How can a nanobody grip a surface that mixes aromatic rings, prolines, charged side chains and exposed backbone? Nonpolar groups gain from being covered, while polar groups need a partner to replace the water they lose. The target here is a cyclophilin TM1367-like domain-containing protein from Nitrososphaerota.

Target sequence: MVPVLLEFKGLGSVKAELVESLNPKTVAAILKSLPLESTAMRWGDEVYFEIPVSVGEENTKTVMEVGELAYWPPGRAIAIFFGPTPVSESGEPRAYSPCNPVGKVVEGIEVLKKVKSGMLVKLTKLREGA

Starting nanobody: QVQLVESGGGLVQAGGSLRLSCAASGITSSIPWMGWYRQAPGKERELVAGIFIRIGYPYYADSVKGRFTISRDNAKNTVYLQMNSLKPEDTAVYYCAALALYSGSDLYWGQGTQVTVSS

Here is the predicted structure of the unmutated complex.
């Protein structure tokens, strides 16, 4: 597990963990791209942002859990799910199309509910303390 | 800002076809997603079809798969909903929606166009 920080400019931060065993190739590619900056987009109870990573489908799913991070290959983006999206059927977090799960939020999920499209996001590795 | 204008609604017999149009104006280069919602009397507004503009990735609700097709004319910043094999239960006001950069969490909405399918 690799702890990471998402900083939303002017709003706050979200702590997450990337879990290599879920999708090892995808997570490795994401880690090599850090640190990164991007522009967040809000889509129902999902926040996504484009990253400089191009990988295909690995171990995918479409129905997510609250707090889950996944890589969305068609958009070359990380997506974070925290509730219903416009394509949800029964209020479940649901991706537009299959995504590669890469981790979960561990702290700050309430910050995501305040994210608006156009906000700057910075994704960095959290340095482990001594 | 983004403004959306729908057209193409009307009255049609069951089994017929209609083509809806939604023209976007304003800051159109910042629209990542557009969609069509519908609202029948006494019902909640529901997503019918949508498309991520740059990647061309369409979505359809199960109730319309195989009958409806969403498309875009990039030169005109316009999306279309081709509605074939119409049924009386497709009767609703159809709303165009757009997700735009710097719009917050809200969609921009058109004023709606009435579609009525008679038996």
């Amino acid at each position: 597990m690799v702890p990471v920080l998402l900083e939303f400019k002017g709003l706050g931060s979200v702590k997450a963990e990337l879990v290599e065993s879920l999708n090892p190739k995808t997570v490795a590619a994401i880690l090599k791209s850090l640190p990164l900056e991007s522009t967040a987009m809000r889509w129902g109870d999902e926040v996504y942002f484009e990253i400089p990573v191009s990988v295909g489908e690995e171990n995918t799913k479409t129905v997510m859990e609250v707090g889950e991070l996944a890589y969305w290959p068609p958009g070359r983006a990380i997506a974070i799910f925290f509730g219903p999206t416009p394509v949800s059927e029964s209020g479940e977090p649901r991706a537009y199309s299959p995504c590669n799960p890469v981790g979960k939020v561990v702290e700050g999920i309430e910050v995501l509910k305040k994210v608006k499209s156009g906000m700057l996001v910075k994704l960095t590795k959290l340095r482990e303390g001594a | 800002q983004v403004q959306l204008v729908e057209s193409g609604g009307g009255l049609v017999q069951a089994g017929g076809s209609l083509r809806l149009s939604c023209a976007a104006s304003g800051i159109t280069s910042s629209i990542p997603w557009m969609g069509w919602y519908r609202q029948a009397p006494g019902k909640e507004r529901e997503l019918v079809a949508g498309i991520f503009i740059r990647i061309g990735y369409p979505y359809y609700a199960d109730s319309v798969k195989g009958r409806f097709t969403i498309s875009r004319d990039n030169a005109k910043n316009t999306v279309y909903l081709q509605m074939n094999s119409l049924k009386p239960e497709d009767t609703a006001v159809y709303y165009c929606a757009a997700l735009a950069l710097y719009s917050g969490s809200d969609l921009y909405w058109g004023q709606g166009t009435q579609v009525t399918v008679s038996s």

All structures and outcomes below come from computer prediction, without experimental testing. Numbering runs sequentially along each chain, not by an antibody scheme. Substitutions are always in the binder, and each design is compared with the parent sequence, the best so far.

## Design 1: CDR2 and CDR3

What does F52L+Y59L+L99R do? F52 rests against the target's W72 and Y96, Y59 against its V87 and Y96, and L99 against its M41. Y59 also hydrogen-bonds to Y96 through its backbone.

The design ranks lower, and the model cannot place it reliably. Losing aromatic rings or adding charge at a nonpolar contact could each be responsible.

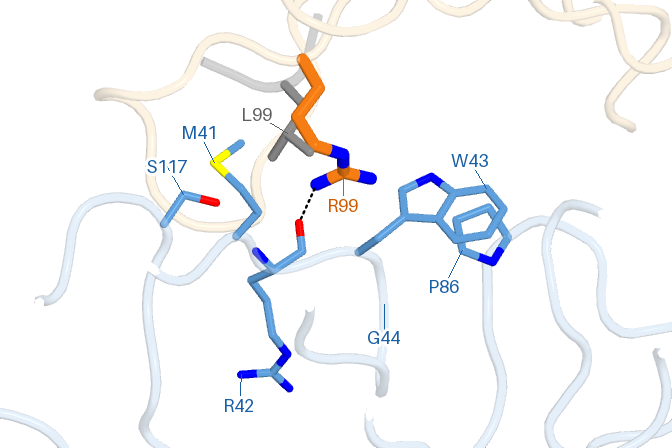
L99R is shown near M41, W43 and P86, with the old side chain gray, the new one orange and target residues blue. Dashes in these pictures mark polar contacts in a single prediction; the discussion ignores those that don't recur across predictions.

## Design 2: Position 99

What about L99F alone, replacing the leucine that touches the target's M41?

The modelled interface improves greatly, and this becomes the parent sequence. F99 lies against the target's W43, G44 and P86, where a flat ring probably fits better than a branched chain. Binder W33 and F52 gain contact with target P86 and Y48, respectively, and binder S103 forms a backbone hydrogen bond with target S117. Binder L101 leaves M41.

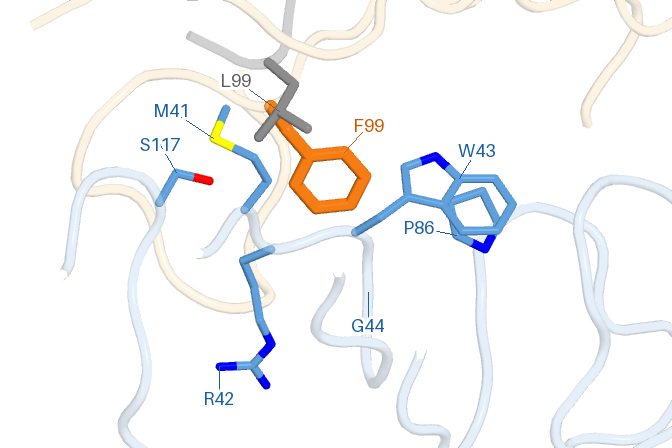
L99F is shown with the target's M41, W43, G44 and P86.

## Design 3: Positions 52 and 59

How does F52L+Y59S fare? F52 now sits among the target's W43, Y48, W72 and Y96, while Y59 covers its V87 and Y96.

The calculation strongly disfavors it and finds no dependable binding arrangement. Smaller side chains plausibly leave this aromatic patch poorly filled, though the effects cannot be separated.

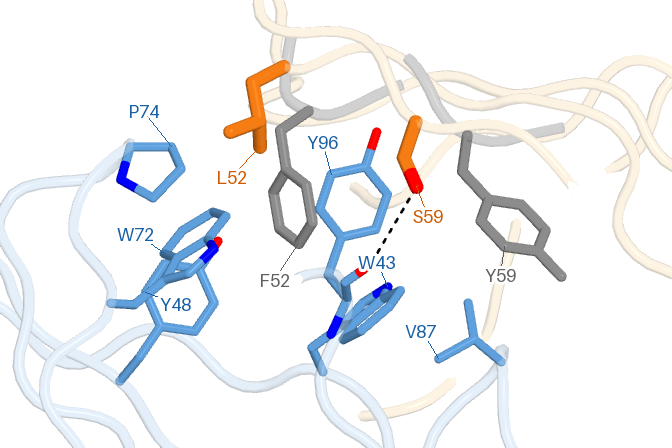
F52L and Y59S are shown with the target's W43, Y48, W72, V87 and Y96.

## Design 4: Positions 57 and 104

What follows from Y57N+G104Y? Y57 contacts the target's P74, Y96 and S97, whereas G104 only grazes its R42, V115 and K116.

The design ranks much lower. N57 retains packing and a backbone hydrogen bond with Y96 but loses P74 and S97, and binder L47 leaves target P86. Y104 reaches K116, apparently without compensating.

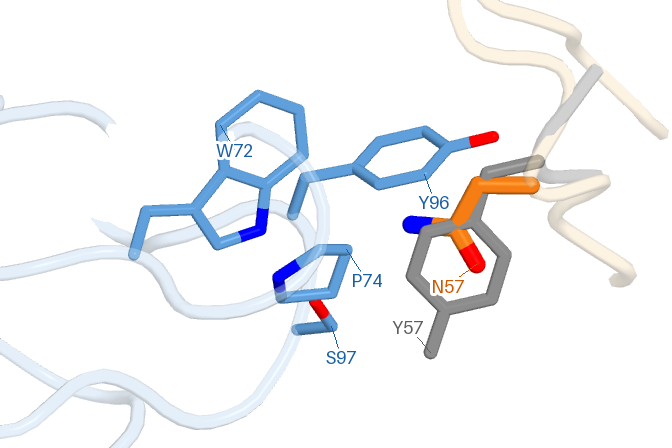
Y57N is shown with the target's P74, Y96 and S97.

## Design 5: Positions 51, 103 and 105

What happens with I51V+S103R+S105T? I51 brushes the target's Y96, S103 bonds to its S117 backbone, and S105 skims its R42, G44 and D45.

By the model, binding is much less likely. V51 and T105 keep their faint contacts, but R103 has no stable partner. Binder Y102 also loses a backbone bond to S117, and L47 leaves target P86. Disturbed backbone pairing in CDR3 may be the main cost.

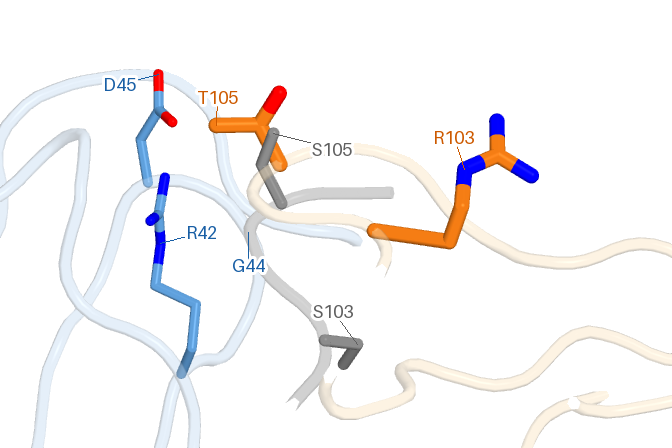
S105T and S103R are shown with the target's R42, G44 and D45.

## Design 6: Position 103

What does S103L do at this backbone link to the target's S117?

It is predicted to be harmful. The link disappears and L103 hardly reaches the target's K116, although binder L101 now presses against S117. Since arginine also loses the link, a small residue may best suit this loop's shape.

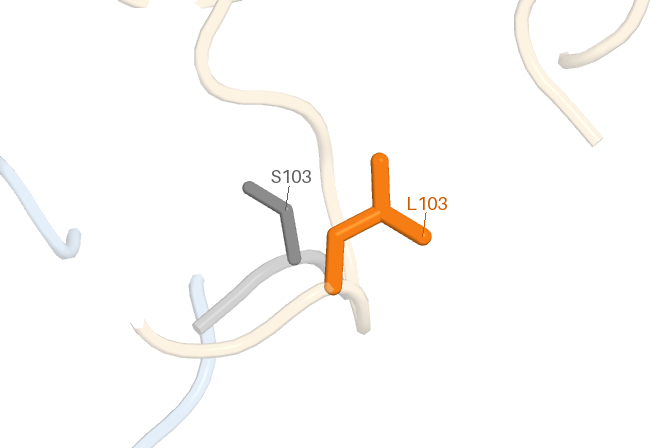
S103L is shown with no target residue close enough to draw.

## Design 7: Position 101

L101 lightly touches the target's S117 and G118, so how does L101K compare?

The modelled interface deteriorates sharply. K101 settles against G118 without a salt bridge, while binder L47 and I55 lose target V87 and P74, respectively. Those distant losses suggest that the whole nanobody shifts.

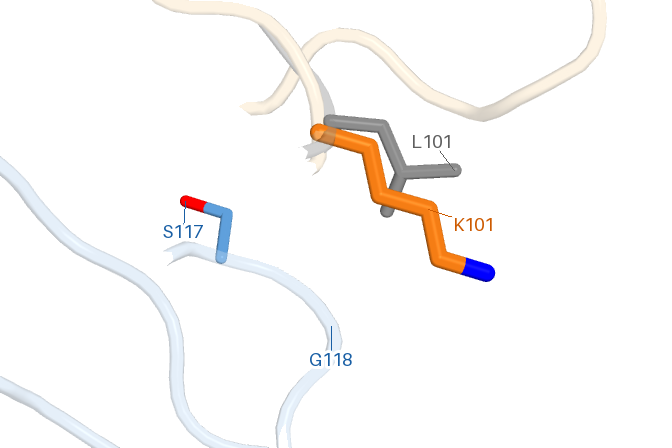
L101K is shown with the target's S117 and G118.

## Design 8: Positions 52 and 102

What is the effect of F52L+Y102E? F52 occupies the target's aromatic patch, and Y102 pairs with its S117 backbone.

This design ranks far lower, with no trustworthy placement. F52L is a recurring suspect, but the glutamate could contribute too.

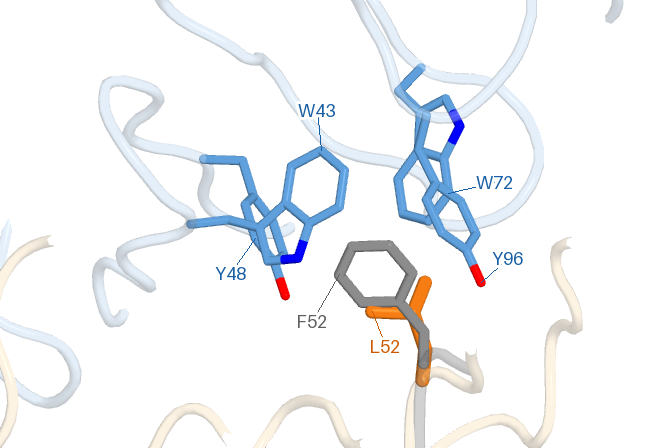
F52L is shown with the target's W43, Y48, W72 and Y96.

## Design 9: CDR1 and CDR2

What comes of P32Y+Y59W? P32 touches the target's M41, and Y59 lies against its V87 and Y96.

The calculation favors the pair, which enters the parent sequence. Y32 packs against the target's M41 and S117 and hydrogen-bonds to S117 and the R42 backbone. W59 preserves the tyrosine's contacts. Binder L101 gains target M41 and S117, while F99 loses target G44. Tyrosine's combination of ring and hydroxyl at 32 is a plausible explanation, though neither substitution is tested alone.

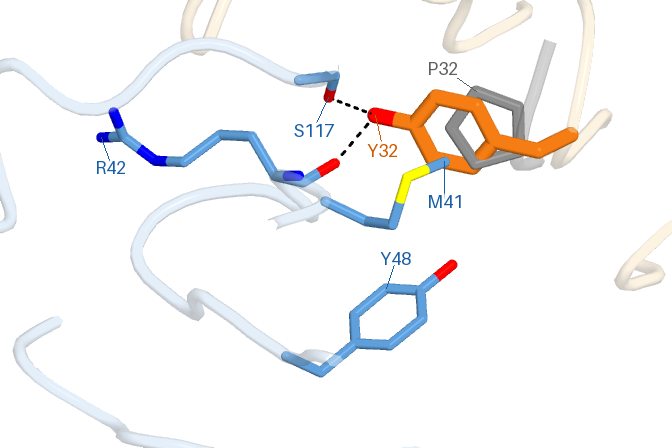
P32Y is shown with the target's M41, R42 and S117.

## Design 10: Positions 104 and 105

What does G104R+S105T change? G104 is just within reach of the target's K116, and S105 of its R42.

The ranking is essentially unchanged, and the parent sequence stays. R104 still only grazes K116, and T105 has no lasting contact. Both probably face mostly solvent.

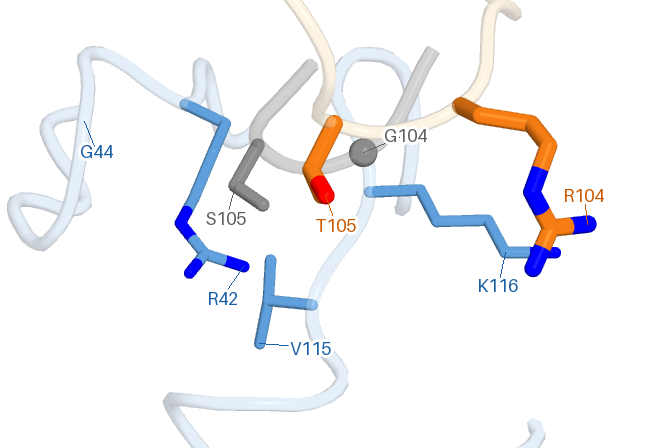
S105T and G104R are shown with the target's R42, V115 and K116.

## Design 11: Three tyrosines

How does Y32S+Y57K+Y102F perform? Y32 engages the target's M41, R42 and S117, Y57 its P74, Y96 and S97, and Y102 its S117 backbone.

The model makes binding far less likely. S32 merely brushes M41. K57 keeps P74 and the backbone bond to Y96 but otherwise loses its packing. F102 lies against S117 and G118 without the backbone bond, and binder F99 trades target P86 for R42. The cost may be spread across these changes.

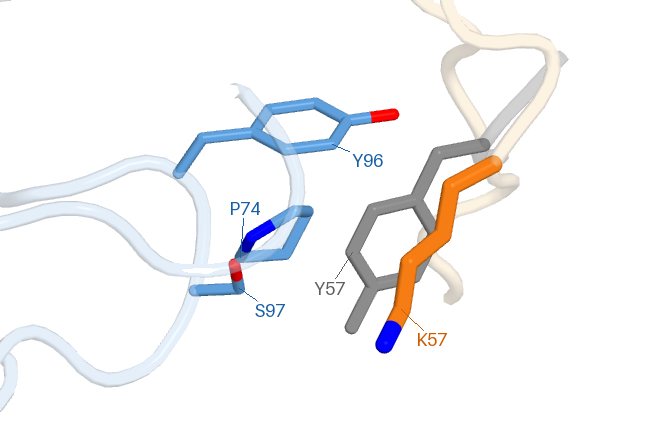
Y57K is shown with the target's P74, Y96 and S97.

## Design 12: Two phenylalanines

What results from F52L+F99N? F52 sits in the target's aromatic patch, and F99 contacts its W43 and P86.

The pair is predicted to be very harmful, leaving the complex uncertain. Both rings meet W43, so replacing them probably uncovers much of that tryptophan.

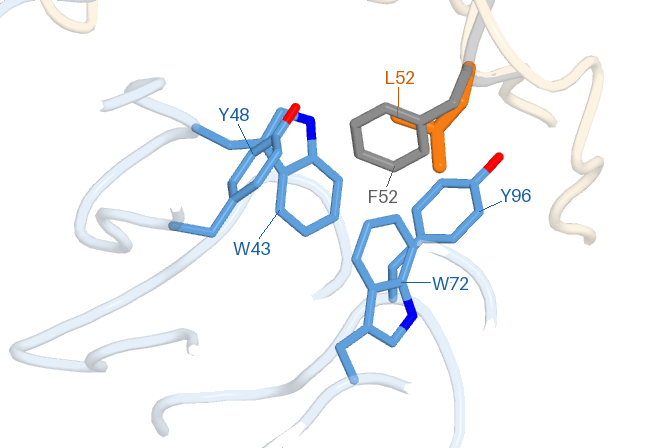
F52L is shown beside the target's W43, Y48, W72 and Y96.

## Design 13: Position 28

What does T28I do at a CDR1 position with no consistent target contact?

It is predicted to be harmless but no help, and is not kept. I28 also stays clear of the target, so its extra nonpolar surface presumably has nothing to cover.

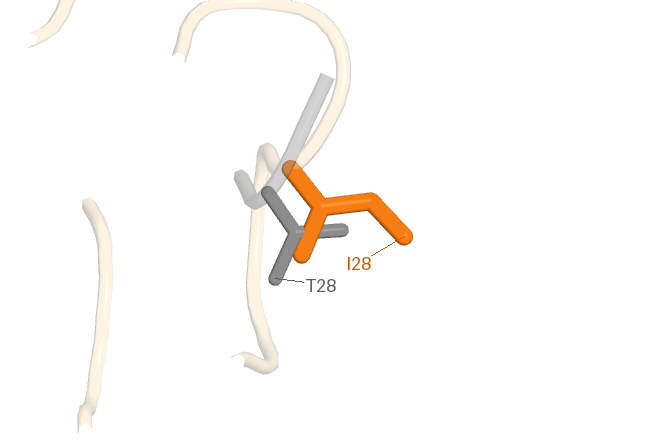
T28I is shown with no target residue near enough to include.

## Design 14: Positions 51, 102 and 107

Where does I51Y+Y102D+L107P lead? I51 skims the target's Y96, Y102 bonds to its S117 backbone, and L107 makes no regular contact.

The design ranks higher and becomes the parent sequence. Each new residue behaves much like the old one, including D102's backbone bond, while binder L101 loses target M41. These contacts do not explain the gain. Proline might stiffen CDR3, or aspartate might suit the target's nearby K116, but no salt bridge appears there.

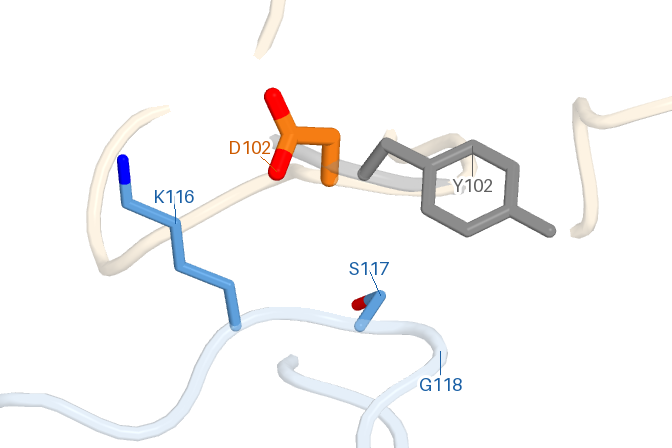
Y102D is shown with the target's K116, S117 and G118.

## Design 15: Phenylalanine at 50

What does G50F do to a glycine whose backbone hydrogen-bonds to the target's Y96?

The modelled interface deteriorates greatly. F50 touches the target's W43, V87 and Y96, but the hydrogen bond goes, as does binder W59's bond to Y96. Binder W33 and Y57 lose target P86 and P74, respectively. The ring seems to displace its neighbors.

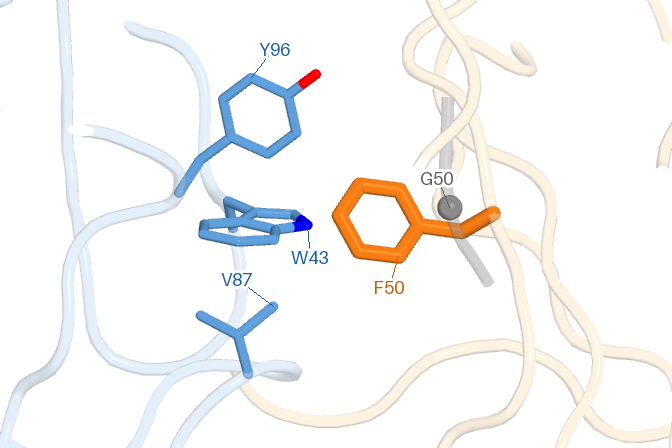
G50F is shown with the target's W43, V87 and Y96.

## Design 16: Along CDR3

How does F99V+A100N+S105K compare? F99 rests on the target's W43 and P86, A100 grazes its S117, and S105 grazes its R42, G44 and D45.

It is disfavored by the calculation. K105 packs against R42 and forms a salt bridge with D45, but V99 hardly reaches R42 and N100 has no stable contact. Binder D102 and S103 lose their backbone bonds to S117. The salt bridge apparently cannot repay the lost packing and pairing.

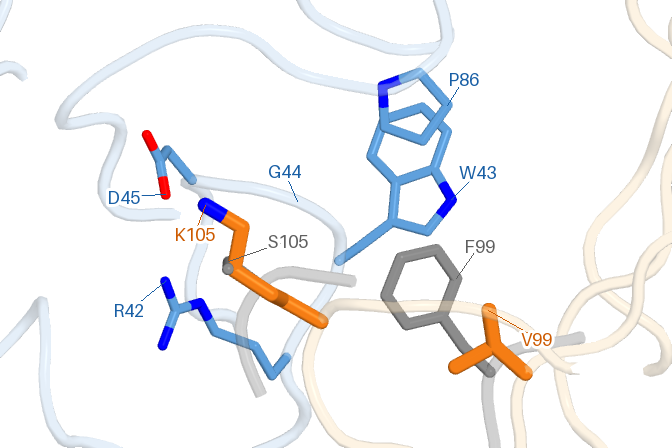
S105K and F99V are shown with the target's R42, W43, D45 and P86.

## Design 17: Tryptophan at 50

What about G50W, again replacing the glycine bonded to the target's Y96?

It ranks lower. W50 keeps that bond and contacts the target's W43, P86 and Y96, while binder W33 gains target Y48, W72 and Y96. However, binder Y32 loses its hydrogen bonds to target R42 and S117. Either ring at 50 appears to gain local packing by disturbing contacts elsewhere.

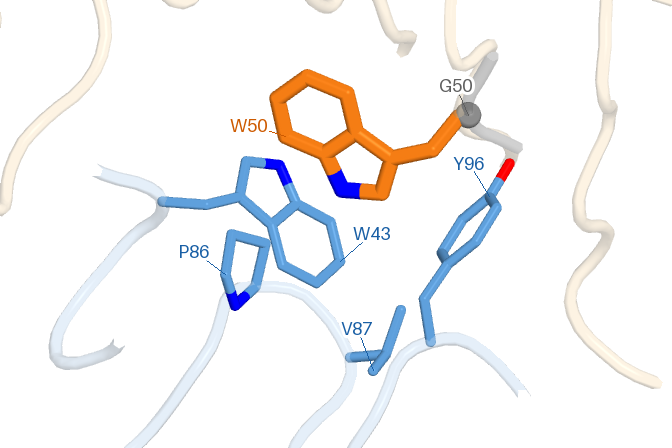
G50W is shown with the target's W43, P86 and Y96.

## Design 18: Positions 50, 55 and 99

What does G50N+I55A+F99L do? G50 bonds to the target's Y96, I55 touches its W72 and P74, and F99 touches its W43 and P86.

Binding is predicted to be much less likely, and no reliable arrangement emerges. Crowding at 50 and reduced packing at 55 and 99 are all possible causes.

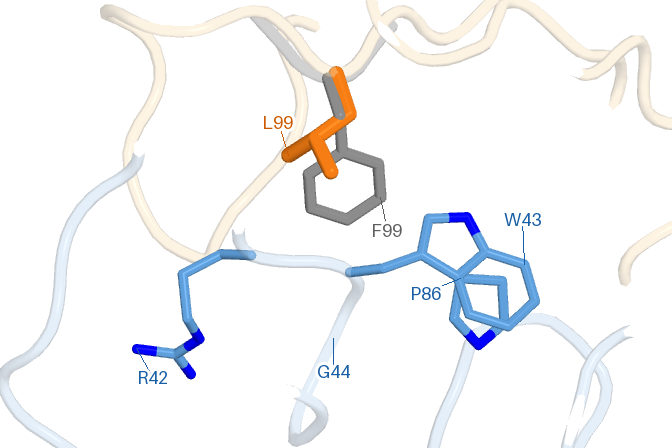
F99L is laid onto the earlier design's pose, with the target's R42, W43, G44 and P86.

## What the predictions favor

The best design is design 14, carrying P32Y+I51Y+Y59W+L99F+Y102D+L107P. It ranks far above the start, with a confidently modelled interface.

Final nanobody: QVQLVESGGGLVQAGGSLRLSCAASGITSSIYWMGWYRQAPGKERELVAGYFIRIGYPWYADSVKGRFTISRDNAKNTVYLQMNSLKPEDTAVYYCAAFALDSGSDPYWGQGTQVTVSS

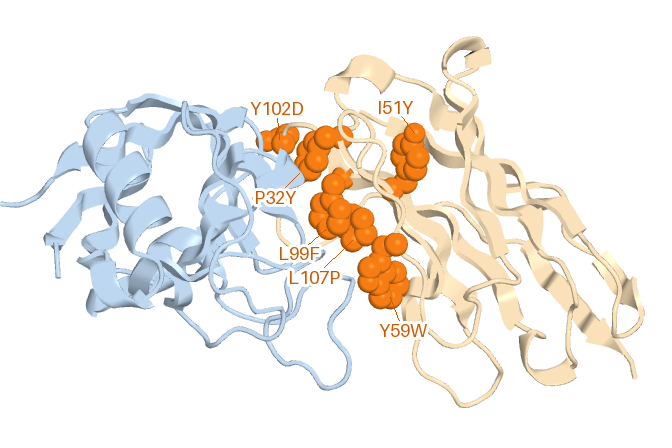
The final complex shows the target in pale blue, the binder in pale orange and side chains that differ from the start as orange spheres.

The predictions favor aromatic packing supported by backbone hydrogen bonds. Phenylalanine at binder position 99, against the target's W43 and P86, has the clearest support because it is tested alone. Binder F52, Y57 and W59 surround target Y96, and Y32 supplies a ring and hydrogen bonds near target M41, R42 and S117. The evidence for these rings comes from combined substitutions.

Binder W33 and L47 cover target P86, I55 meets target W72 and P74, and R54 forms a salt bridge with target E50, though none is tested individually. Backbone pairing favors glycine at 50, opposite target Y96, and serine at 103, opposite target S117. Position 102 can keep its pairing with either tyrosine or aspartate.

The calculations argue against shrinking the interface rings, putting a ring at 50, lysine at 101 or bulk at 103. A new contact is of little predicted value when it displaces those already holding the nanobody in place.